Side-chain substitutions in a nanobody against a DUF4440 protein

A tryptophan on a strand is the only aromatic residue at this binding site, which also takes in an alanine-rich helix and nearby loops. The target is a DUF4440 domain-containing protein from Alphaproteobacteria, and the binder is a nanobody (VHH) of 114 residues. All structures and binding changes described here are computed by a model, not measured.

Target sequence: MTSVQTPEDMSPALAAAFNARDLDAMAALYEDEAVLIDEAGAKHQGIAAIKSALKDMLESGGVMTSSARLAVIVGDIALSGADWWLDPGDGGETLEGRSLEVLRRQSDGSWRYLIDCPSGFDKG

Starting nanobody sequence: QVQLVESGGGLVQAGGSLRLSCAASGSISDAEEAGWYRQAPGKQRELVAAILRSGIIFYADSVKGRFTLSRDNAKNTVYLQMNSLKPEDTAVYYCNVLLGRLYWGQGTQVTVSS

Modelled complex:
Amino acid sequence: MTSVQTPEDMSPALAAAFNARDLDAMAALYEDEAVLIDEAGAKHQGIAAIKSALKDMLESGGVMTSSARLAVIVGDIALSGADWWLDPGDGGETLEGRSLEVLRRQSDGSWRYLIDCPSGFDKG
Amino acid sequence: QVQLVESGGGLVQAGGSLRLSCAASGSISDAEEAGWYRQAPGKQRELVAAILRSGIIFYADSVKGRFTLSRDNAKNTVYLQMNSLKPEDTAVYYCNVLLGRLYWGQGTQVTVSS
């Protein structure tokens, strides 16, 4: 199970788990009571709802890459963000976006998502 | 531009081992990610193992404990040691590197016979 020790590794770790098609590894990056805000602005609260949304993402396929762009740490909270790209692999257009997320440091020193917004605030 | 060339694939019996190499034409010491994917016929290309900028190595669940990823920055080479191979590991294996942009090799075939 992947353990993220610095906020900058979170988005790349999620991308790696996505690319490995490993739903459990993706879900493990979230707190049980986290919120995922999808591209339509819908909230998925709690790990059960988040896993369902992540499963739907996995079924779309493709190869995701992610580059961390922002990490601001105050105590046990981080504001983090990354540029990401999704290549569908079928010759289709590469999708891209800029995420924004709030992370929380766990008692073992690892970080997990508290709030994850893959499309940030630039979704129209 | 970085070119990636994979080698070390081939035919092996189940339980056997192979070592894949991925030689890069330039420095990969600053790569944001380097690793290996595989694709079997009719399936999605999937990550096998990747080393992140921080040095953390991610392994797909299906290969944990059997495959070992390593990187030699002096040789600009990424290695995948594959032990205890299973027929399910049969695929084309692709090296990749994220260095400002995503680079792929052309792939090397690994075939594991029962």

Numbering is sequential along each chain and follows no antibody scheme. In the starting design, the binder's CDR2 loop lies against the target's helix: Leu52 rests on target Pro12, Ser54 hydrogen-bonds to target Asp9, and Phe58 covers a patch of alanines. On the strand side, CDR1 residue Glu32 hydrogen-bonds to target Ser67, while CDR3 residues Leu98 and Leu102 meet target Thr65. The binder's framework adds contacts around target Asn19, Arg21 and Val63.

Trial 1. In the presence of I56L, predicted binding appears essentially unaffected. Ile56 in CDR2 only grazes target Ser3 and Asp9, and leucine is just as loosely placed, near target Thr2, Ser3, Val4 and Ala13. Contacts shift elsewhere without net effect: among other changes, binder Lys64 gains a salt bridge to target Asp22 and the framework loses its hydrogen bonds to target Arg21. The starting design is retained.

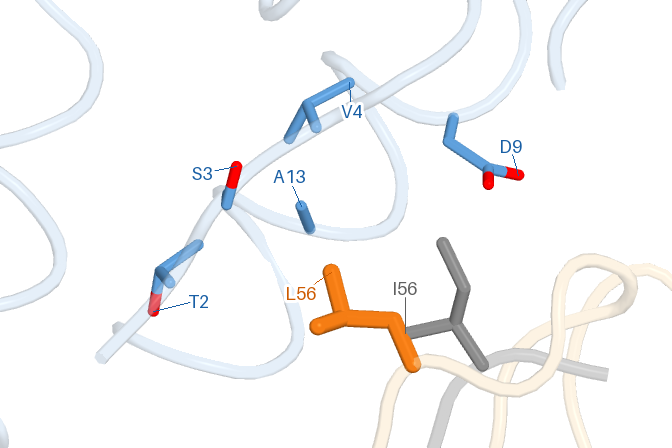
I56L near target Thr2, Ser3, Val4, Asp9 and Ala13, with the old side chain in gray, the new one in orange and target residues in blue. Only one of the repeated predictions is pictured each time, with dashes for its possible hydrogen bonds; a bond that most other predictions lack is treated as absent in the text.

Trial 2. Next to the best design so far, the F58E variant is predicted to bind far worse. Phe58 in CDR2 covers target Ala16, Ala17, Ala20 and Ala25, whereas the glutamate variant cannot be placed reliably on the target. Alanine methyl groups offer a carboxylate nothing in exchange for the water it must shed, which probably accounts for the loss. Phe58 stays.

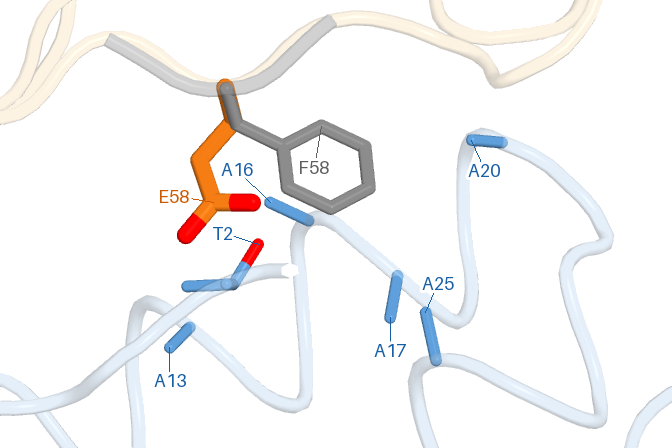
F58E laid onto the earlier design's pose, with target Ala16, Ala17, Ala20 and Ala25.

Trial 3. Against the best design so far, L98F is predicted to make the nanobody a better binder. Leu98 in CDR3 touches only target Thr65. Phenylalanine keeps that contact and also reaches target Trp85, suggesting that the larger, flat side chain benefits from an aromatic neighbour. Elsewhere, binder Ile56 settles against target Asp9. L98F is carried forward.

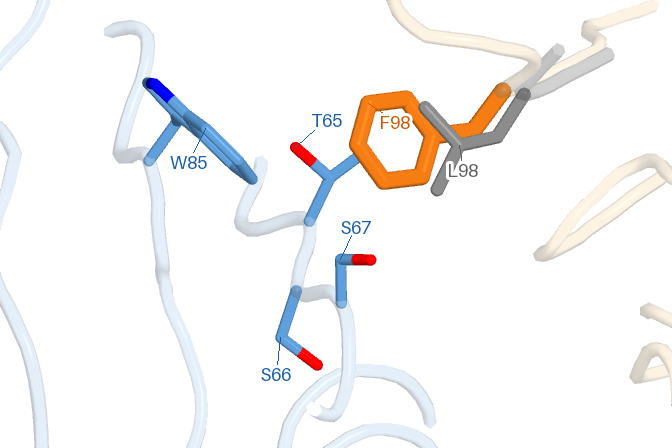
L98F beside target Thr65, Ser66, Ser67 and Trp85.

Trial 4. With F98I in place, the nanobody is expected to bind far worse than the best design so far. Isoleucine still meets target Thr65 but falls short of Trp85, which supports a role for the ring. The framework also loses contact with target Arg21 and Ala16, and new CDR2 contacts, including a salt bridge from binder Arg53 to target Asp9, do not compensate. Phe98 is kept.

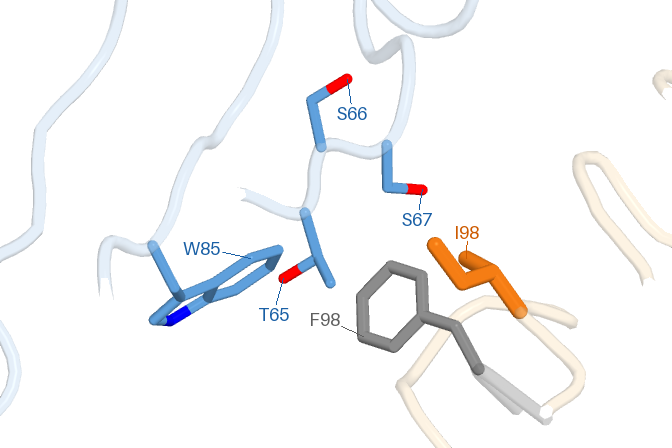
F98I beside target Thr65, Ser66, Ser67 and Trp85.

Trial 5. L52N, compared with the best design so far, gives weaker predicted binding. Binder Leu52 rests on the nonpolar ring of target Pro12, while the polar asparagine finds no lasting partner. Binder Ser54 and Ile56 also let go of target Asp9, and binder Glu32 loses its hydrogen bond to target Ser67, so leucine may help seat the surrounding loops. The substitution is dropped.

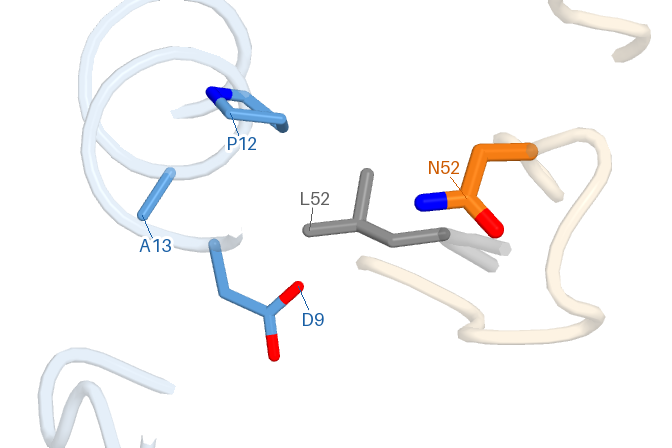
L52N with target Asp9, Pro12 and Ala13.

Trial 6. F58V is worth a look, because it impairs modelled binding relative to the best design so far. Binder Phe58 here spans target Thr2, Ala16, Ala17 and Ala20, of which valine reaches only Ala16. Nonpolar character alone seems insufficient, and valine may be too short to fill the space above the helix. Phenylalanine remains.

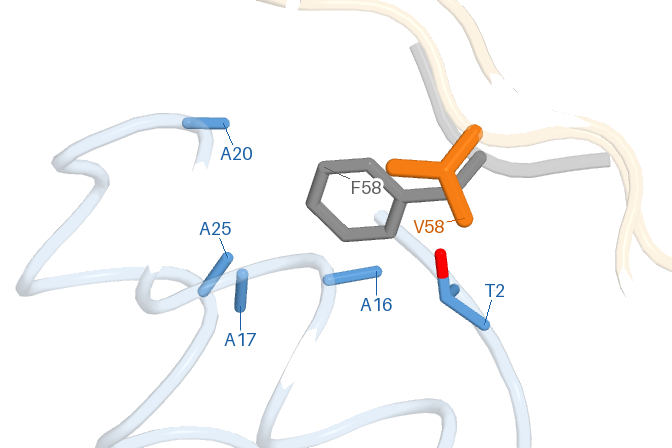
F58V with target Thr2, Ala16, Ala17, Ala20 and Ala25.

Trial 7. In the presence of L52I, predicted binding appears greatly diminished from that of the best design so far. Isoleucine keeps leucine's contact with target Pro12 and adds target Asp9, so the local contacts do not explain the result. Farther away, the framework gains a salt bridge to target Asp22 but loses its hold on target Arg21 and Ala16. Branching next to the backbone may shift how the nanobody sits. L52I is not adopted.

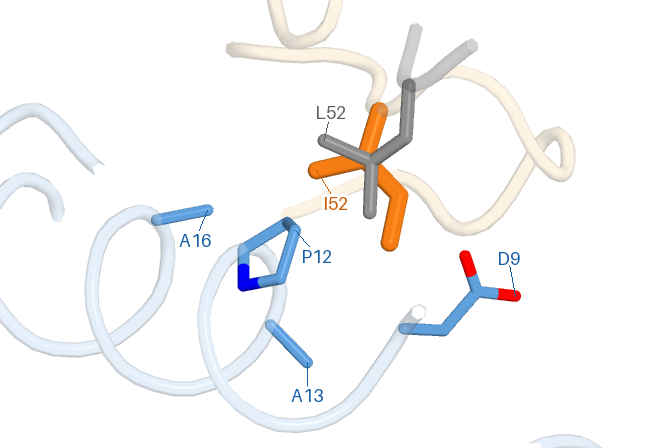
L52I with target Asp9, Pro12, Ala13 and Ala16.

Trial 8. Next to the best design so far, the E32T variant binds far worse in the model. Glu32 in CDR1 hydrogen-bonds to target Ser67, whereas the shorter threonine lies against target Pro12. The framework contacts rearrange as they do with L52I. The missing hydrogen bond and the altered seating may both contribute, and their effects cannot be separated here. Glu32 is retained.

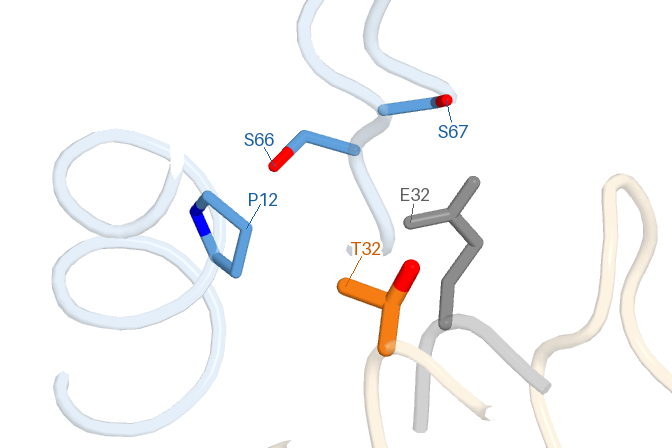
E32T near target Pro12, Ser66 and Ser67.

Trial 9. Against the best design so far, I56T is predicted to yield a better binder. Binder Ile56 presents only hydrocarbon to target Asp9, whereas threonine forms a hydrogen bond with it, and no other contact changes. A hydroxyl group is a natural partner for a carboxylate, and this match is the likely source of the gain. I56T is carried forward with L98F.

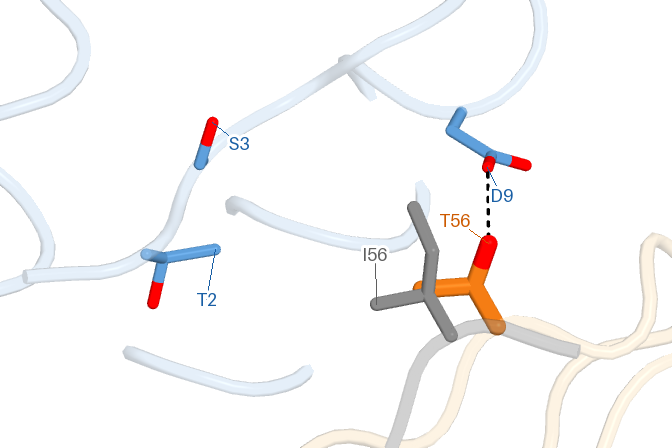
I56T near target Thr2, Ser3 and Asp9.

Trial 10. With T56R in place, the nanobody is expected to bind about as well as the best design so far. Arginine lies along target Asp9 and replaces threonine's hydrogen bond with a salt bridge. Among several other shifts, however, binder Ser54 loses its own bond to that aspartate, and binder Leu102 leaves target Thr65. The gains and losses plausibly cancel, and Thr56 stays.

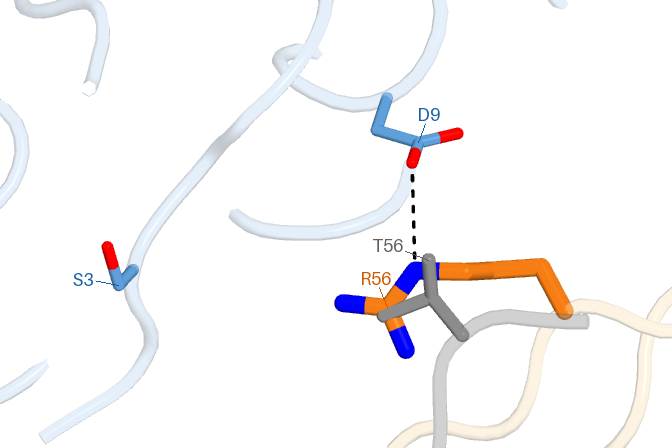
T56R near target Ser3 and Asp9.

Trial 11. L102S, compared with the best design so far, gives roughly equivalent predicted binding. Leu102 in CDR3 lies against target Val63 and Thr65, while serine makes no persistent contact. This packing apparently contributes little, a reminder that a contact seen in a structure need not be an important one. Leu102 is left in place.

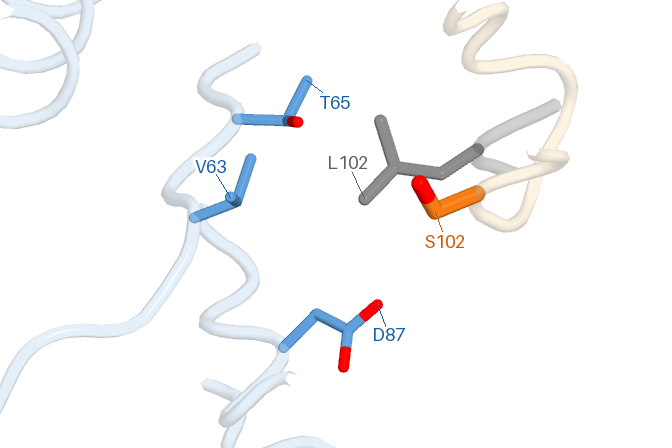
L102S beside target Val63, Thr65 and Asp87.

Trial 12. F58K merits attention, because it severely impairs computed binding relative to the best design so far. Binder Phe58 covers target Thr2, Ala16, Ala17 and Ala20, but with lysine no dependable arrangement of the complex emerges. Since glutamate behaves in the same way, the alanine patch seems to reject charge of either sign. The substitution is discarded.

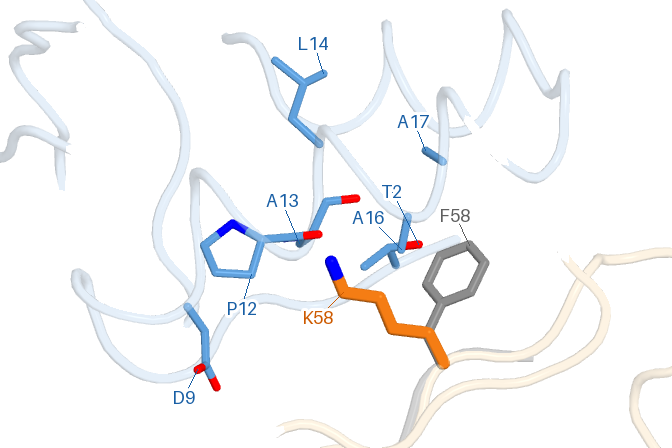
F58K laid onto the earlier design's pose, with target Thr2, Pro12, Ala13, Ala16 and Ala17.

Trial 13. In the presence of E32K, predicted binding appears diminished from that of the best design so far. Binder Glu32 both touches target Ser67 and hydrogen-bonds to it, whereas lysine has no stable partner. Binder Thr56 also loses its bond to target Asp9, and binder Leu102 its contact with target Thr65. Taken with E32T, this suggests that glutamate's reach and its ability to accept a hydrogen bond suit the position. Glu32 stays.

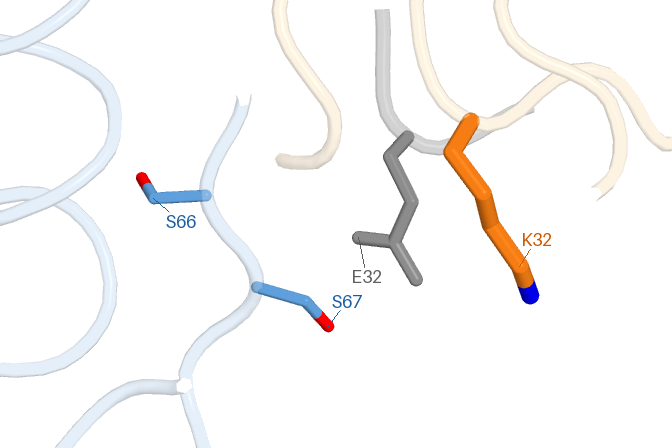
E32K near target Ser66 and Ser67.

Trial 14. Next to the best design so far, the F98E variant is predicted to bind worse. Glutamate keeps the contact with target Thr65 but gives up Trp85, and binder Glu32 loses its hydrogen bond to target Ser67. Leucine, isoleucine and glutamate all miss the tryptophan and all trail phenylalanine. Because glutamate costs less than isoleucine does, shape probably matters here as well as polarity. Phe98 is retained.

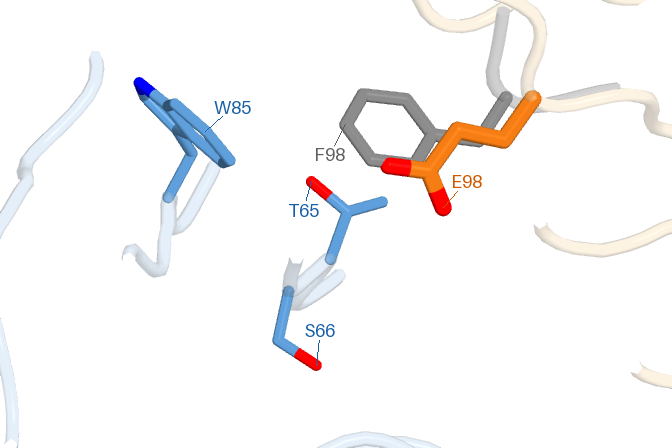
F98E beside target Thr65, Ser66 and Trp85.

Trial 15. Against the best design so far, F58L is predicted to leave binding about unchanged. Leucine keeps only target Ala16 among the ring's partners, while binder Asp61 gains a hydrogen bond to the backbone of target Met1. Valine keeps the same alanine yet fares worse, so the direct contacts do not distinguish the two. Leucine's greater length or the added hydrogen bond may make up the difference. The design keeps Phe58.

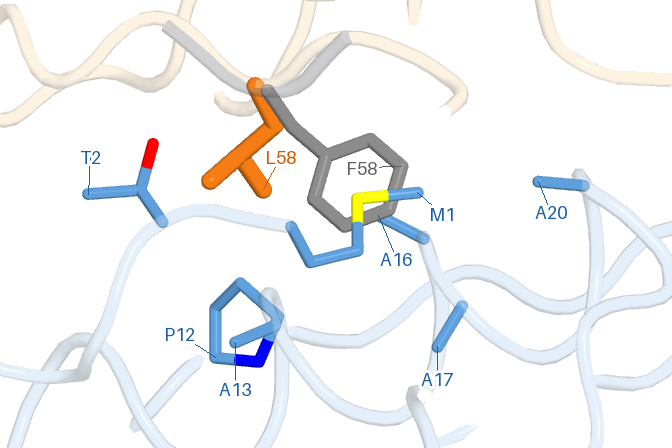
F58L with target Met1, Thr2, Ala16, Ala17 and Ala20.

Trial 16. With F58Q in place, the nanobody is expected to bind far worse than the best design so far. Glutamine likewise touches only target Ala16. Binder Ser54 and Thr56 lose their hydrogen bonds to target Asp9, as does binder Glu32 to target Ser67, and a new bond from binder Gln44 to the backbone of target Leu58 does not offset this. Glutamine is close to leucine in size, so its polarity is the probable cause. F58Q is set aside.

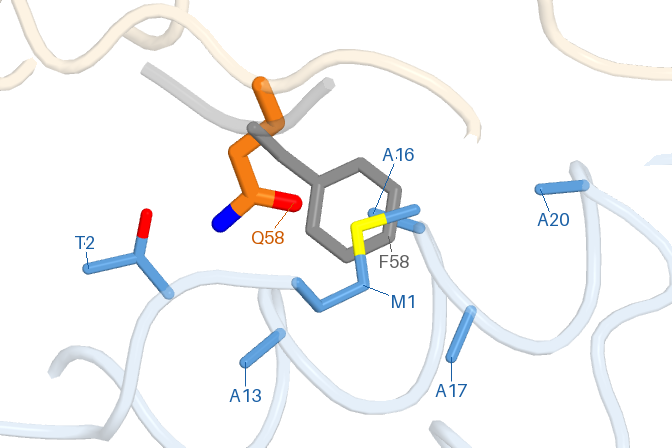
F58Q with target Thr2, Ala13, Ala16, Ala17 and Ala20.

Trial 17. L52F, compared with the best design so far, gives stronger predicted binding. Where binder Leu52 meets only target Pro12, phenylalanine extends across target Asp9, Pro12, Ala13 and Ala16, with no change in contacts elsewhere. The small alanine side chains probably leave room for a ring to lie along successive turns of the helix. Like leucine, phenylalanine is nonpolar and lacks isoleucine's branch next to the backbone. L52F is carried forward.

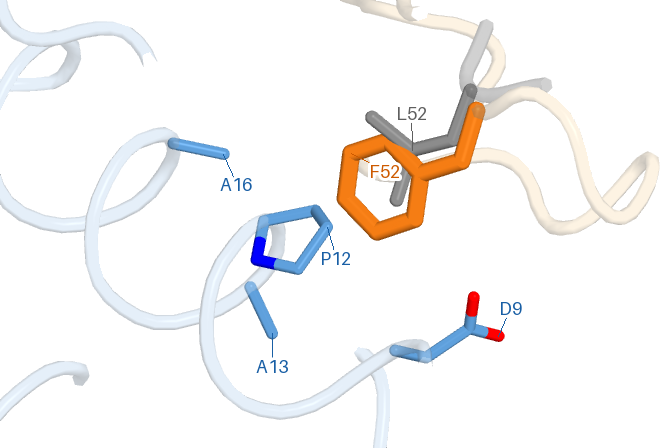
L52F with target Asp9, Pro12, Ala13 and Ala16.

The best design overall is L52F/I56T/L98F. It is predicted to bind far better than the starting nanobody, and its interface is modelled with confidence.

Final sequence: QVQLVESGGGLVQAGGSLRLSCAASGSISDAEEAGWYRQAPGKQRELVAAIFRSGTIFYADSVKGRFTLSRDNAKNTVYLQMNSLKPEDTAVYYCNVFLGRLYWGQGTQVTVSS

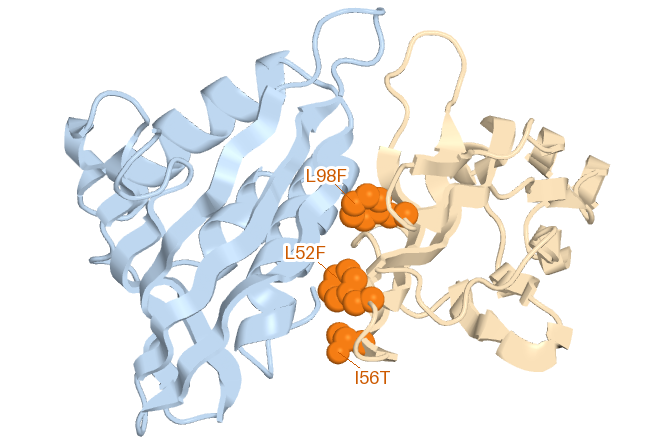
The whole final complex, with the target in pale blue, the binder in pale orange and the side chains introduced by L52F/I56T/L98F as orange spheres.

For this target, the predictions favor large nonpolar side chains at three binder positions. Phe52 covers the target helix around Pro12, Phe58 covers its alanine patch around Ala16, and Phe98 reaches from target Thr65 to Trp85. Leucine serves about equally well at position 58, but phenylalanine is the best residue tried at 52 and 98. The framework residues Tyr37, Gln44, Arg45, Leu47 and Trp104 complete the interface around target Asn19, Arg21 and Val63, although no trial tests them directly.

Beside target Asp9, the predictions favor a hydrogen-bond donor at binder position 56, with threonine and arginine about equal. They also favor glutamate over threonine or lysine at binder position 32, although its bond to target Ser67 is not among the final design's contacts, which leaves the reason uncertain. Binder position 102 tolerates serine as well as leucine.

The substitutions to avoid, on these predictions, are charged or polar residues at position 58, asparagine at 52 and glutamate at 98. Nonpolar residues that branch next to the backbone are also disfavored at all three, as isoleucine shows at 52 and 98 and valine at 58.